How can a small helical protein grip a surface where nonpolar side chains lie among charged groups and exposed backbone? Covering the greasy parts releases water, but any polar group buried along the way needs a new partner. That is the problem at this site on a bacterial glycine cleavage system H protein. All structures and outcomes here are computed predictions, untested by experiment.

The target sequence is: MSYPDDRKYTDTHEWVIFDPEEATIGITDYAAHQLGELVYLELPDVGDRIEAGSECGVVESVKAANDVIAPISGEVTEINIAAVEEPKKVNDDPHGSGWLIKIKPDKPEQMRDLNNAAAYEELLGEE

The starting minibinder, 64 residues long, is: SERERREARISLTDILFELLVEKWELSIMIEESGSGEDVEFLEREKAEVERGIAEVQEMIAELD

In silico complex, binder last:
């Protein structure tokens, strides 16, 4: 699969579209396929602070549950209520309308630690 | 070709992210400095970074 080139990716299969005023976070198509159809999302509250490298949410299928690991630190400004109400939306469009969290970044230098699309595709091929 | 355009978008997006981080860092340094000659220098540096951001964004937009 050719992954979108407008964002960066973690080694734990999260993506982030970065802007200094608002970053958007979700899980990759790879993560969504590994889990199967999602039935439950646990996301932070608006106003919570998340820390890069730490859990900021949970995605759960009938088969498994995975932590969502924050790619960068910041304050949560929005959560995807539509996805919380219907988790299958994450499976249907994980890189678009299936986004999870929006934040105001407060340590944007953390973007330097993340993979571009080519590096992420290479990571997936190493399995 | 599509492959060449994608490679260019990835490279330009990497450059864009670095410039956005640099702009943020300069903004913080300006806030912490208050006023004086140090602020004037930092504002000039920030303006150059902002120009670079605009140029890279335009290049990305032209790649479709």

The binder meets the target with its first helix. Toward one end, its Arg6, Arg9, Ile10 and Asp14 face a polar region that includes target Asp5, Asn116 and Glu121. Further along, its Phe17, Leu20, Val21 and Trp24 cover a patch around target Phe18, Pro20, Pro108 and Met111, while its Glu18 and Glu25 pair with target Arg112. Each design is made from, and compared with, the best so far, called the incumbent.

What does histidine in place of binder Asp14 do to complex formation? Complex formation is predicted to be strongly disfavoured. The aspartate lies against target Asn116 and hydrogen bonds to it, whereas the histidine design cannot be placed reliably on the target. The bulkier ring probably cannot reproduce the fit of a short carboxylate. The starting design remains the incumbent.

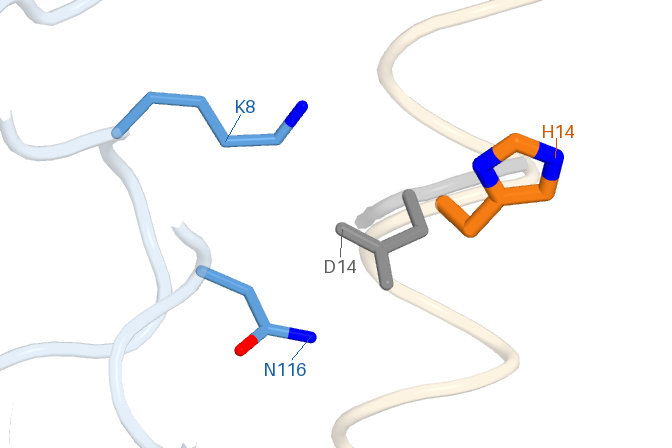
Histidine (orange) in place of binder Asp14 (gray), with target Lys8 and Asn116 (blue). The close-ups each come from a single predicted structure, whose polar contacts are dashed; the text counts only contacts that most of the models share.

Is binding impaired by glycine in place of binder Asp38? No, it is predicted to be preserved. This position is on the second helix, and neither residue makes lasting contact with the target. Glycine tends to destabilize helices, but no clear cost appears here. With no gain either, the mutation is dropped.

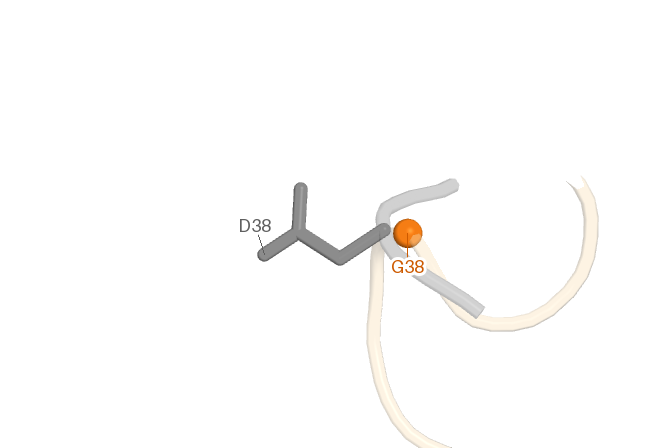
Glycine in place of binder Asp38, with the old binder overlaid on the new pose and no target residue close enough to draw.

Does glutamine in place of binder Glu25 make it bind better? No, predicted binding stays about the same. The salt bridge to target Arg112 goes, and the neutral amide only grazes that arginine and target Glu109. The bridge seems to contribute little, perhaps because binder Glu18 also pairs with the arginine. The incumbent stands.

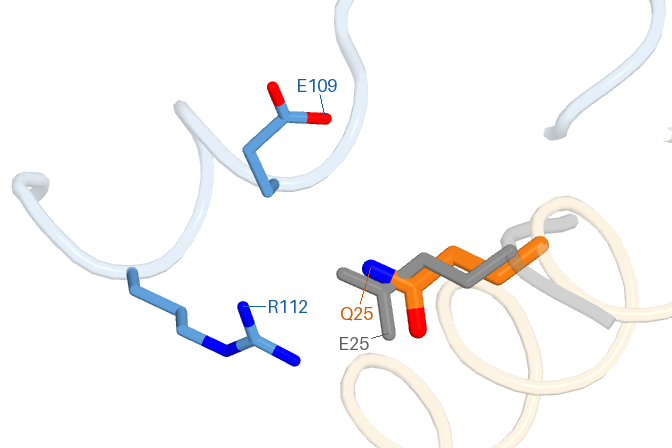
Glutamine in place of binder Glu25, with target Glu109 and Arg112.

Is methionine in place of binder Phe17 an upgrade over the incumbent? No, it is a sideways move in predicted binding. The ring rests against target Arg7, Lys8, Phe18 and Met111, while methionine touches target Met111 and Arg112. Elsewhere, binder Thr13 gains a hydrogen bond to the backbone of target Asp5 and contact with target Asp6, and binder Asp14 forms a salt bridge with target Lys8. These gains may offset the lost ring contacts. Phenylalanine stays.

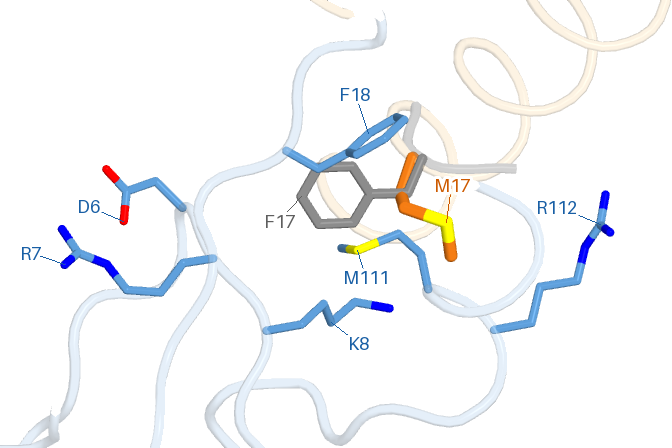
Methionine in place of binder Phe17, with target Arg7, Lys8, Phe18, Met111 and Arg112.

Does lysine in place of binder Ile10 reduce binding? Yes, it is predicted to reduce it greatly. Isoleucine nestles against target Asp5 and Asn116, and with lysine no dependable bound arrangement emerges. A nearby acid might seem to invite a positive charge, but this spot probably needs a compact nonpolar shape, and lysine is costly to strip of water. The mutation is discarded.

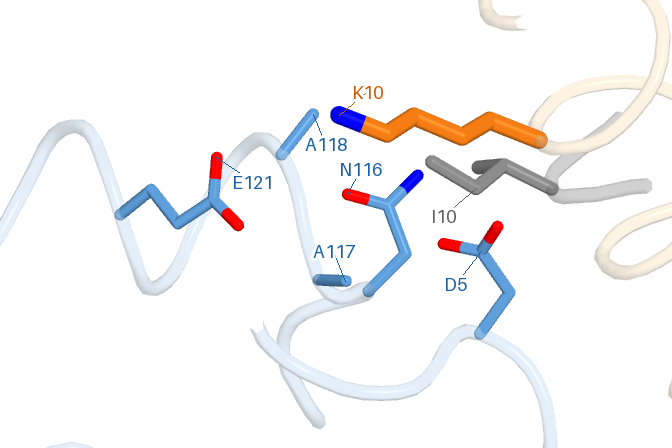
Lysine in place of binder Ile10, with target Asp5, Asn116, Ala117, Ala118 and Glu121.

Does tyrosine in place of Phe17 make the binder stickier? Yes, it is modelled as far stickier. Tyrosine keeps the ring's contacts with target Arg7, Lys8, Phe18 and Met111, and adds hydrogen bonds to the backbone of target Asp6 and Phe18. Its hydroxyl can both donate and accept, so it plausibly satisfies backbone groups that phenylalanine cannot. Binder Thr13 also engages target Asp5 and Asp6, and binder Ile10 reaches target Ala118, while binder Glu18 loses its packing against target Arg112 but keeps the salt bridge. This design becomes the incumbent.

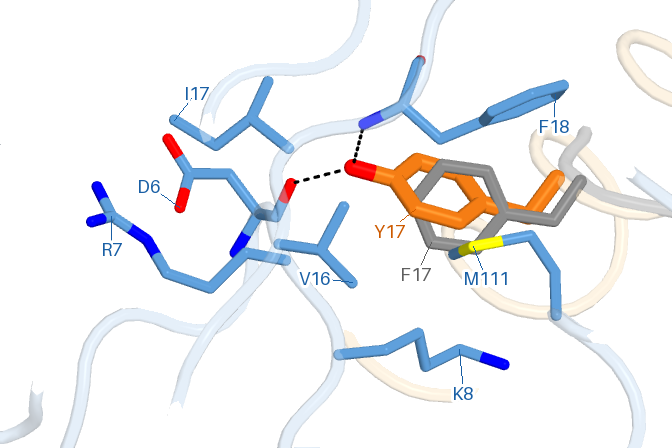
Tyrosine in place of binder Phe17, with target Asp6, Arg7, Lys8, Phe18 and Met111.

How does leucine in place of binder Glu18 affect complex formation? It is predicted to be disfavoured. The salt bridge with target Arg112 gives way to a glancing touch, and a new contact between binder Tyr17 and target Asp6 apparently does not make up for the lost charge pairing. Glutamate is retained.

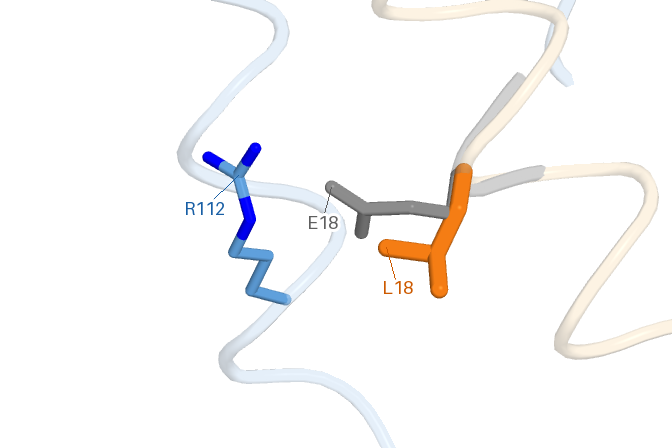
Leucine in place of binder Glu18, with target Arg112.

Is binding impaired by arginine in place of binder Tyr17? Yes, the predicted impairment is severe. Tyrosine combines backbone hydrogen bonds with packing against target Arg7, Lys8, Phe18 and Met111, while the arginine design has no convincing docked position. Losing the ring and bringing a positive charge near those basic residues are both likely penalties. The incumbent keeps tyrosine.

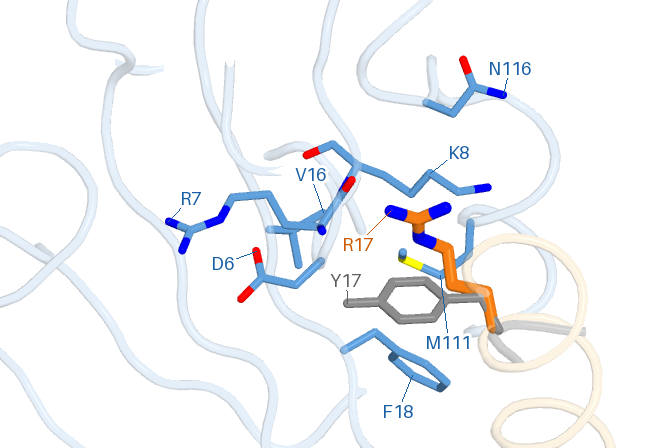
Arginine in place of binder Tyr17, overlaid on the earlier design's pose, with target Asp6, Arg7, Lys8, Phe18 and Met111.

Do leucine in place of Lys23 and methionine in place of Ser27 make the binder bind better? Yes, predicted binding goes up. Leucine rests on target Pro20, as lysine does. Serine has no lasting target contact, but the longer methionine, a helical turn beyond the leucine, reaches target Pro20 and Glu21. More nonpolar cover around the proline may explain the gain, though neither mutation can be credited separately. Both pass into the new incumbent.

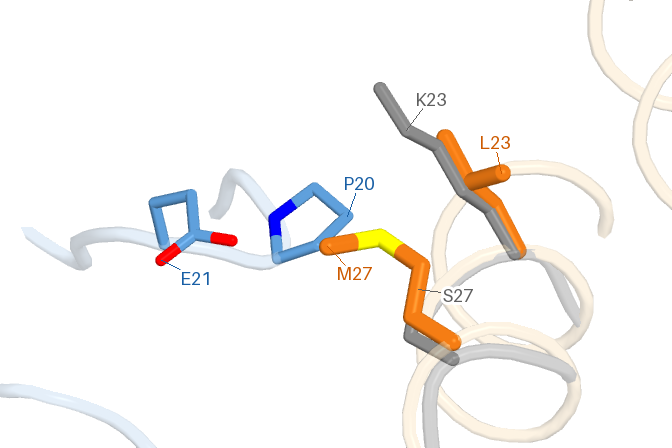
Leucine in place of binder Lys23 and methionine in place of binder Ser27, with target Pro20 and Glu21.

Is glutamine in place of binder Arg6, together with isoleucine in place of binder Val21, an upgrade? No, it is a large downgrade in computed binding. Arginine forms salt bridges with target Asp5 and Glu121 and hydrogen bonds to the backbone of target Tyr3; glutamine merely brushes target Ala118. Isoleucine keeps valine's contact with target Pro108 and adds target Arg112, but binder Ile10 loses its hold on target Asp5, Asn116 and Ala118. Removing the arginine may loosen that end of the helix, although the extra bulk of isoleucine could also contribute. Neither mutation is kept.

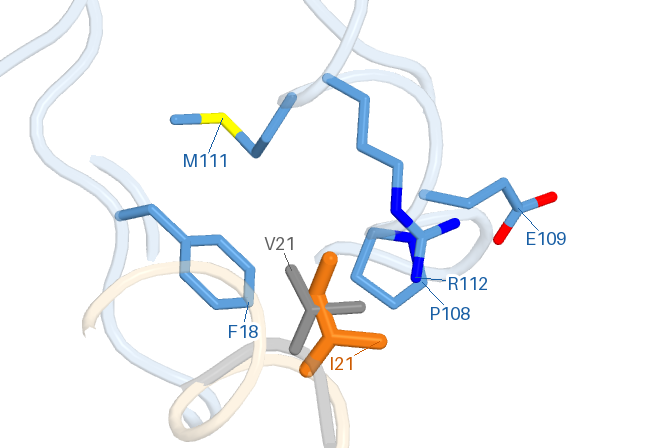
Isoleucine in place of binder Val21, with target Phe18, Pro108, Glu109, Met111 and Arg112.

Does tryptophan in place of binder Glu18 reduce binding? Yes, it is expected to. The ring lies against target Arg112, which binder Val21 now touches too, but the salt bridge is gone. Taken with the leucine result, this suggests that negative charge matters more here than nonpolar surface. The incumbent is unchanged.

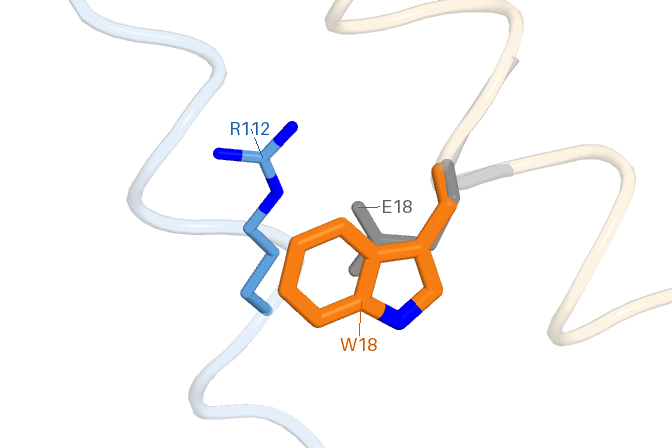
Tryptophan in place of binder Glu18, with target Arg112.

Does tryptophan in place of Glu25 make the binder stickier? No, it is modelled as about equally sticky. In this incumbent the glutamate only skims target Arg112, and tryptophan makes similarly faint contact with target Pro108 and Glu109. A large ring presumably offers little without a snug place to sit, and it is not adopted.

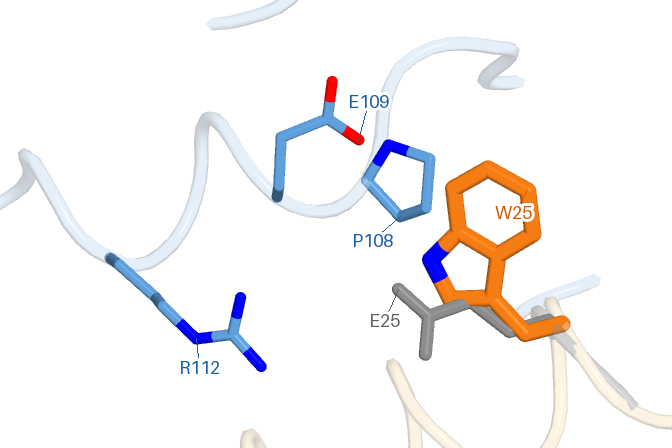
Tryptophan in place of binder Glu25, with target Pro108, Glu109 and Arg112.

What happens to complex formation with leucine in place of binder Trp24? It is predicted to be favoured. Tryptophan touches target Pro20, Asp106 and Pro108 and hydrogen bonds to the backbone of target Pro105. Leucine gives up that bond and settles among target Phe18, Pro20, Pro105 and Pro108, a nonpolar group suited to its chemistry. Binder Tyr17 gains contact with target Asp6, and binder Val21 with target Met111, so the smaller residue may let the helix seat better. That seems to outweigh binder Ile10 leaving target Ala118 and binder Glu25 approaching the like charge of target Glu109. This design takes over as incumbent.

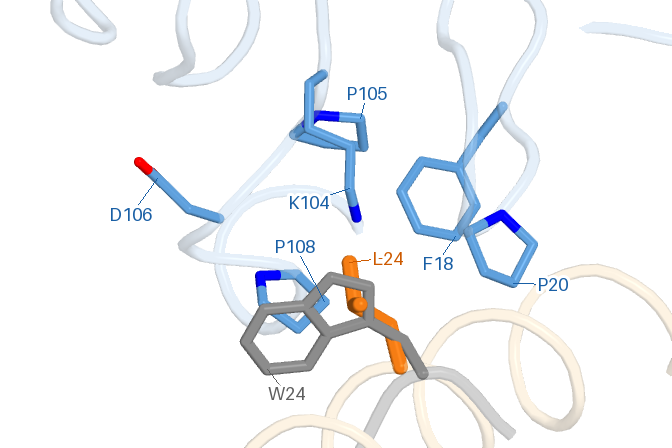
Leucine in place of binder Trp24, with target Phe18, Pro20, Pro105, Asp106 and Pro108.

Is binding impaired by methionine in place of binder Glu25? No, predicted binding is preserved. Both side chains lean on target Pro108. Methionine removes the repulsion from target Glu109 but also the salt bridge to target Arg112, and binder Ile28 loses contact with target Pro108. These effects may roughly cancel, and glutamate stays.

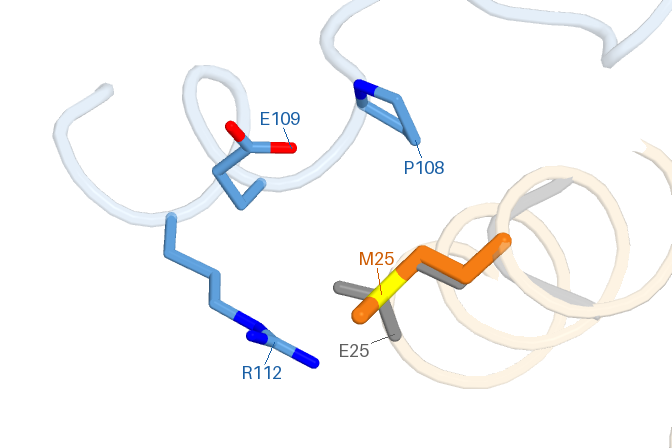
Methionine in place of binder Glu25, with target Pro108, Glu109 and Arg112.

Does arginine in place of Gln57 help the binder bind better? No, computed binding stays about the same. Neither side chain engages the target consistently from this position on the second helix, so the added charge has no evident partner there. The incumbent holds.

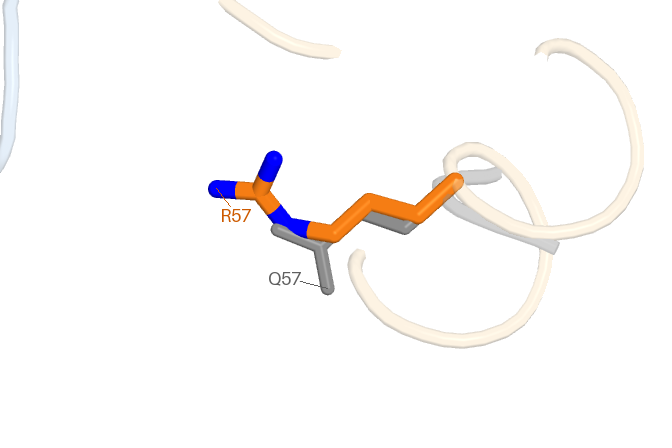
Arginine in place of binder Gln57, with no target residue close enough to draw.

Is histidine in place of binder Arg6, combined with threonine in place of binder Asp14, an upgrade? No, it is predicted to be a steep downgrade. In the incumbent, the arginine engages target Tyr3, Asp5 and Glu121, while the aspartate pairs with target Lys8 and hydrogen bonds to target Asn116. The new design yields no trustworthy model of the complex. Lost charge pairing is a likely cause, but the blame cannot be divided between the mutations, and both are dropped.

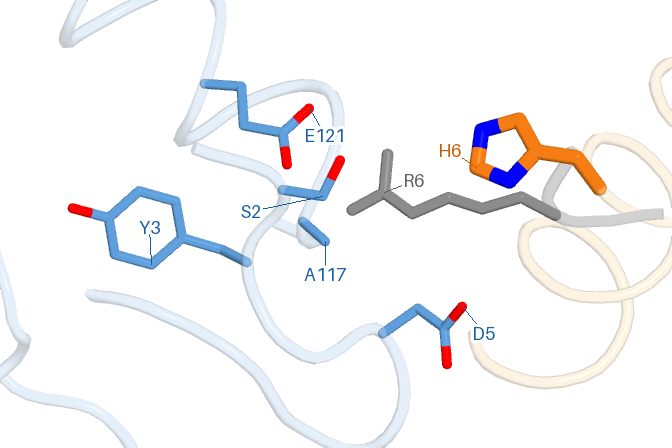
Histidine in place of binder Arg6, overlaid on the earlier design's pose, with target Ser2, Tyr3, Asp5, Ala117 and Glu121.

Which design is best overall? It carries tyrosine in place of Phe17, leucine in place of Lys23, leucine in place of Trp24 and methionine in place of Ser27. Its interface is modelled with confidence, and it is predicted to bind far better than the starting design.

Its sequence is: SERERREARISLTDILYELLVELLELMIMIEESGSGEDVEFLEREKAEVERGIAEVQEMIAELD

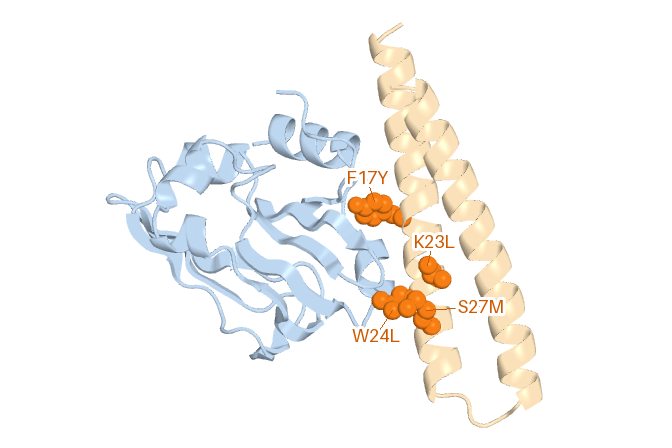
The whole final complex, with the target pale blue, the binder pale orange and side chains that differ from the start as orange spheres.

What does this target want from a binder? The predictions favour a helix with tyrosine at position 17, packing against target Phe18 and Met111 while hydrogen bonding to the target's backbone. Toward the target's prolines, they favour aliphatic side chains: leucine over tryptophan at binder position 24, and binder Leu23 with Met27 as a pair, alongside its Leu20 and Val21.

In the polar region, they favour keeping binder Asp14 beside target Lys8 and Asn116, binder Ile10 against target Asp5 and Asn116, and binder Glu18 opposite target Arg112. Binder Arg6 also looks worth keeping for target Asp5 and Glu121, although it is only ever changed alongside another residue. The predictions argue against positive charge at binder position 10 or 17, histidine at 14, and nonpolar replacements at 18. Binder position 25 tolerates varied side chains without gain, and the mutations tried on the second helix make little difference.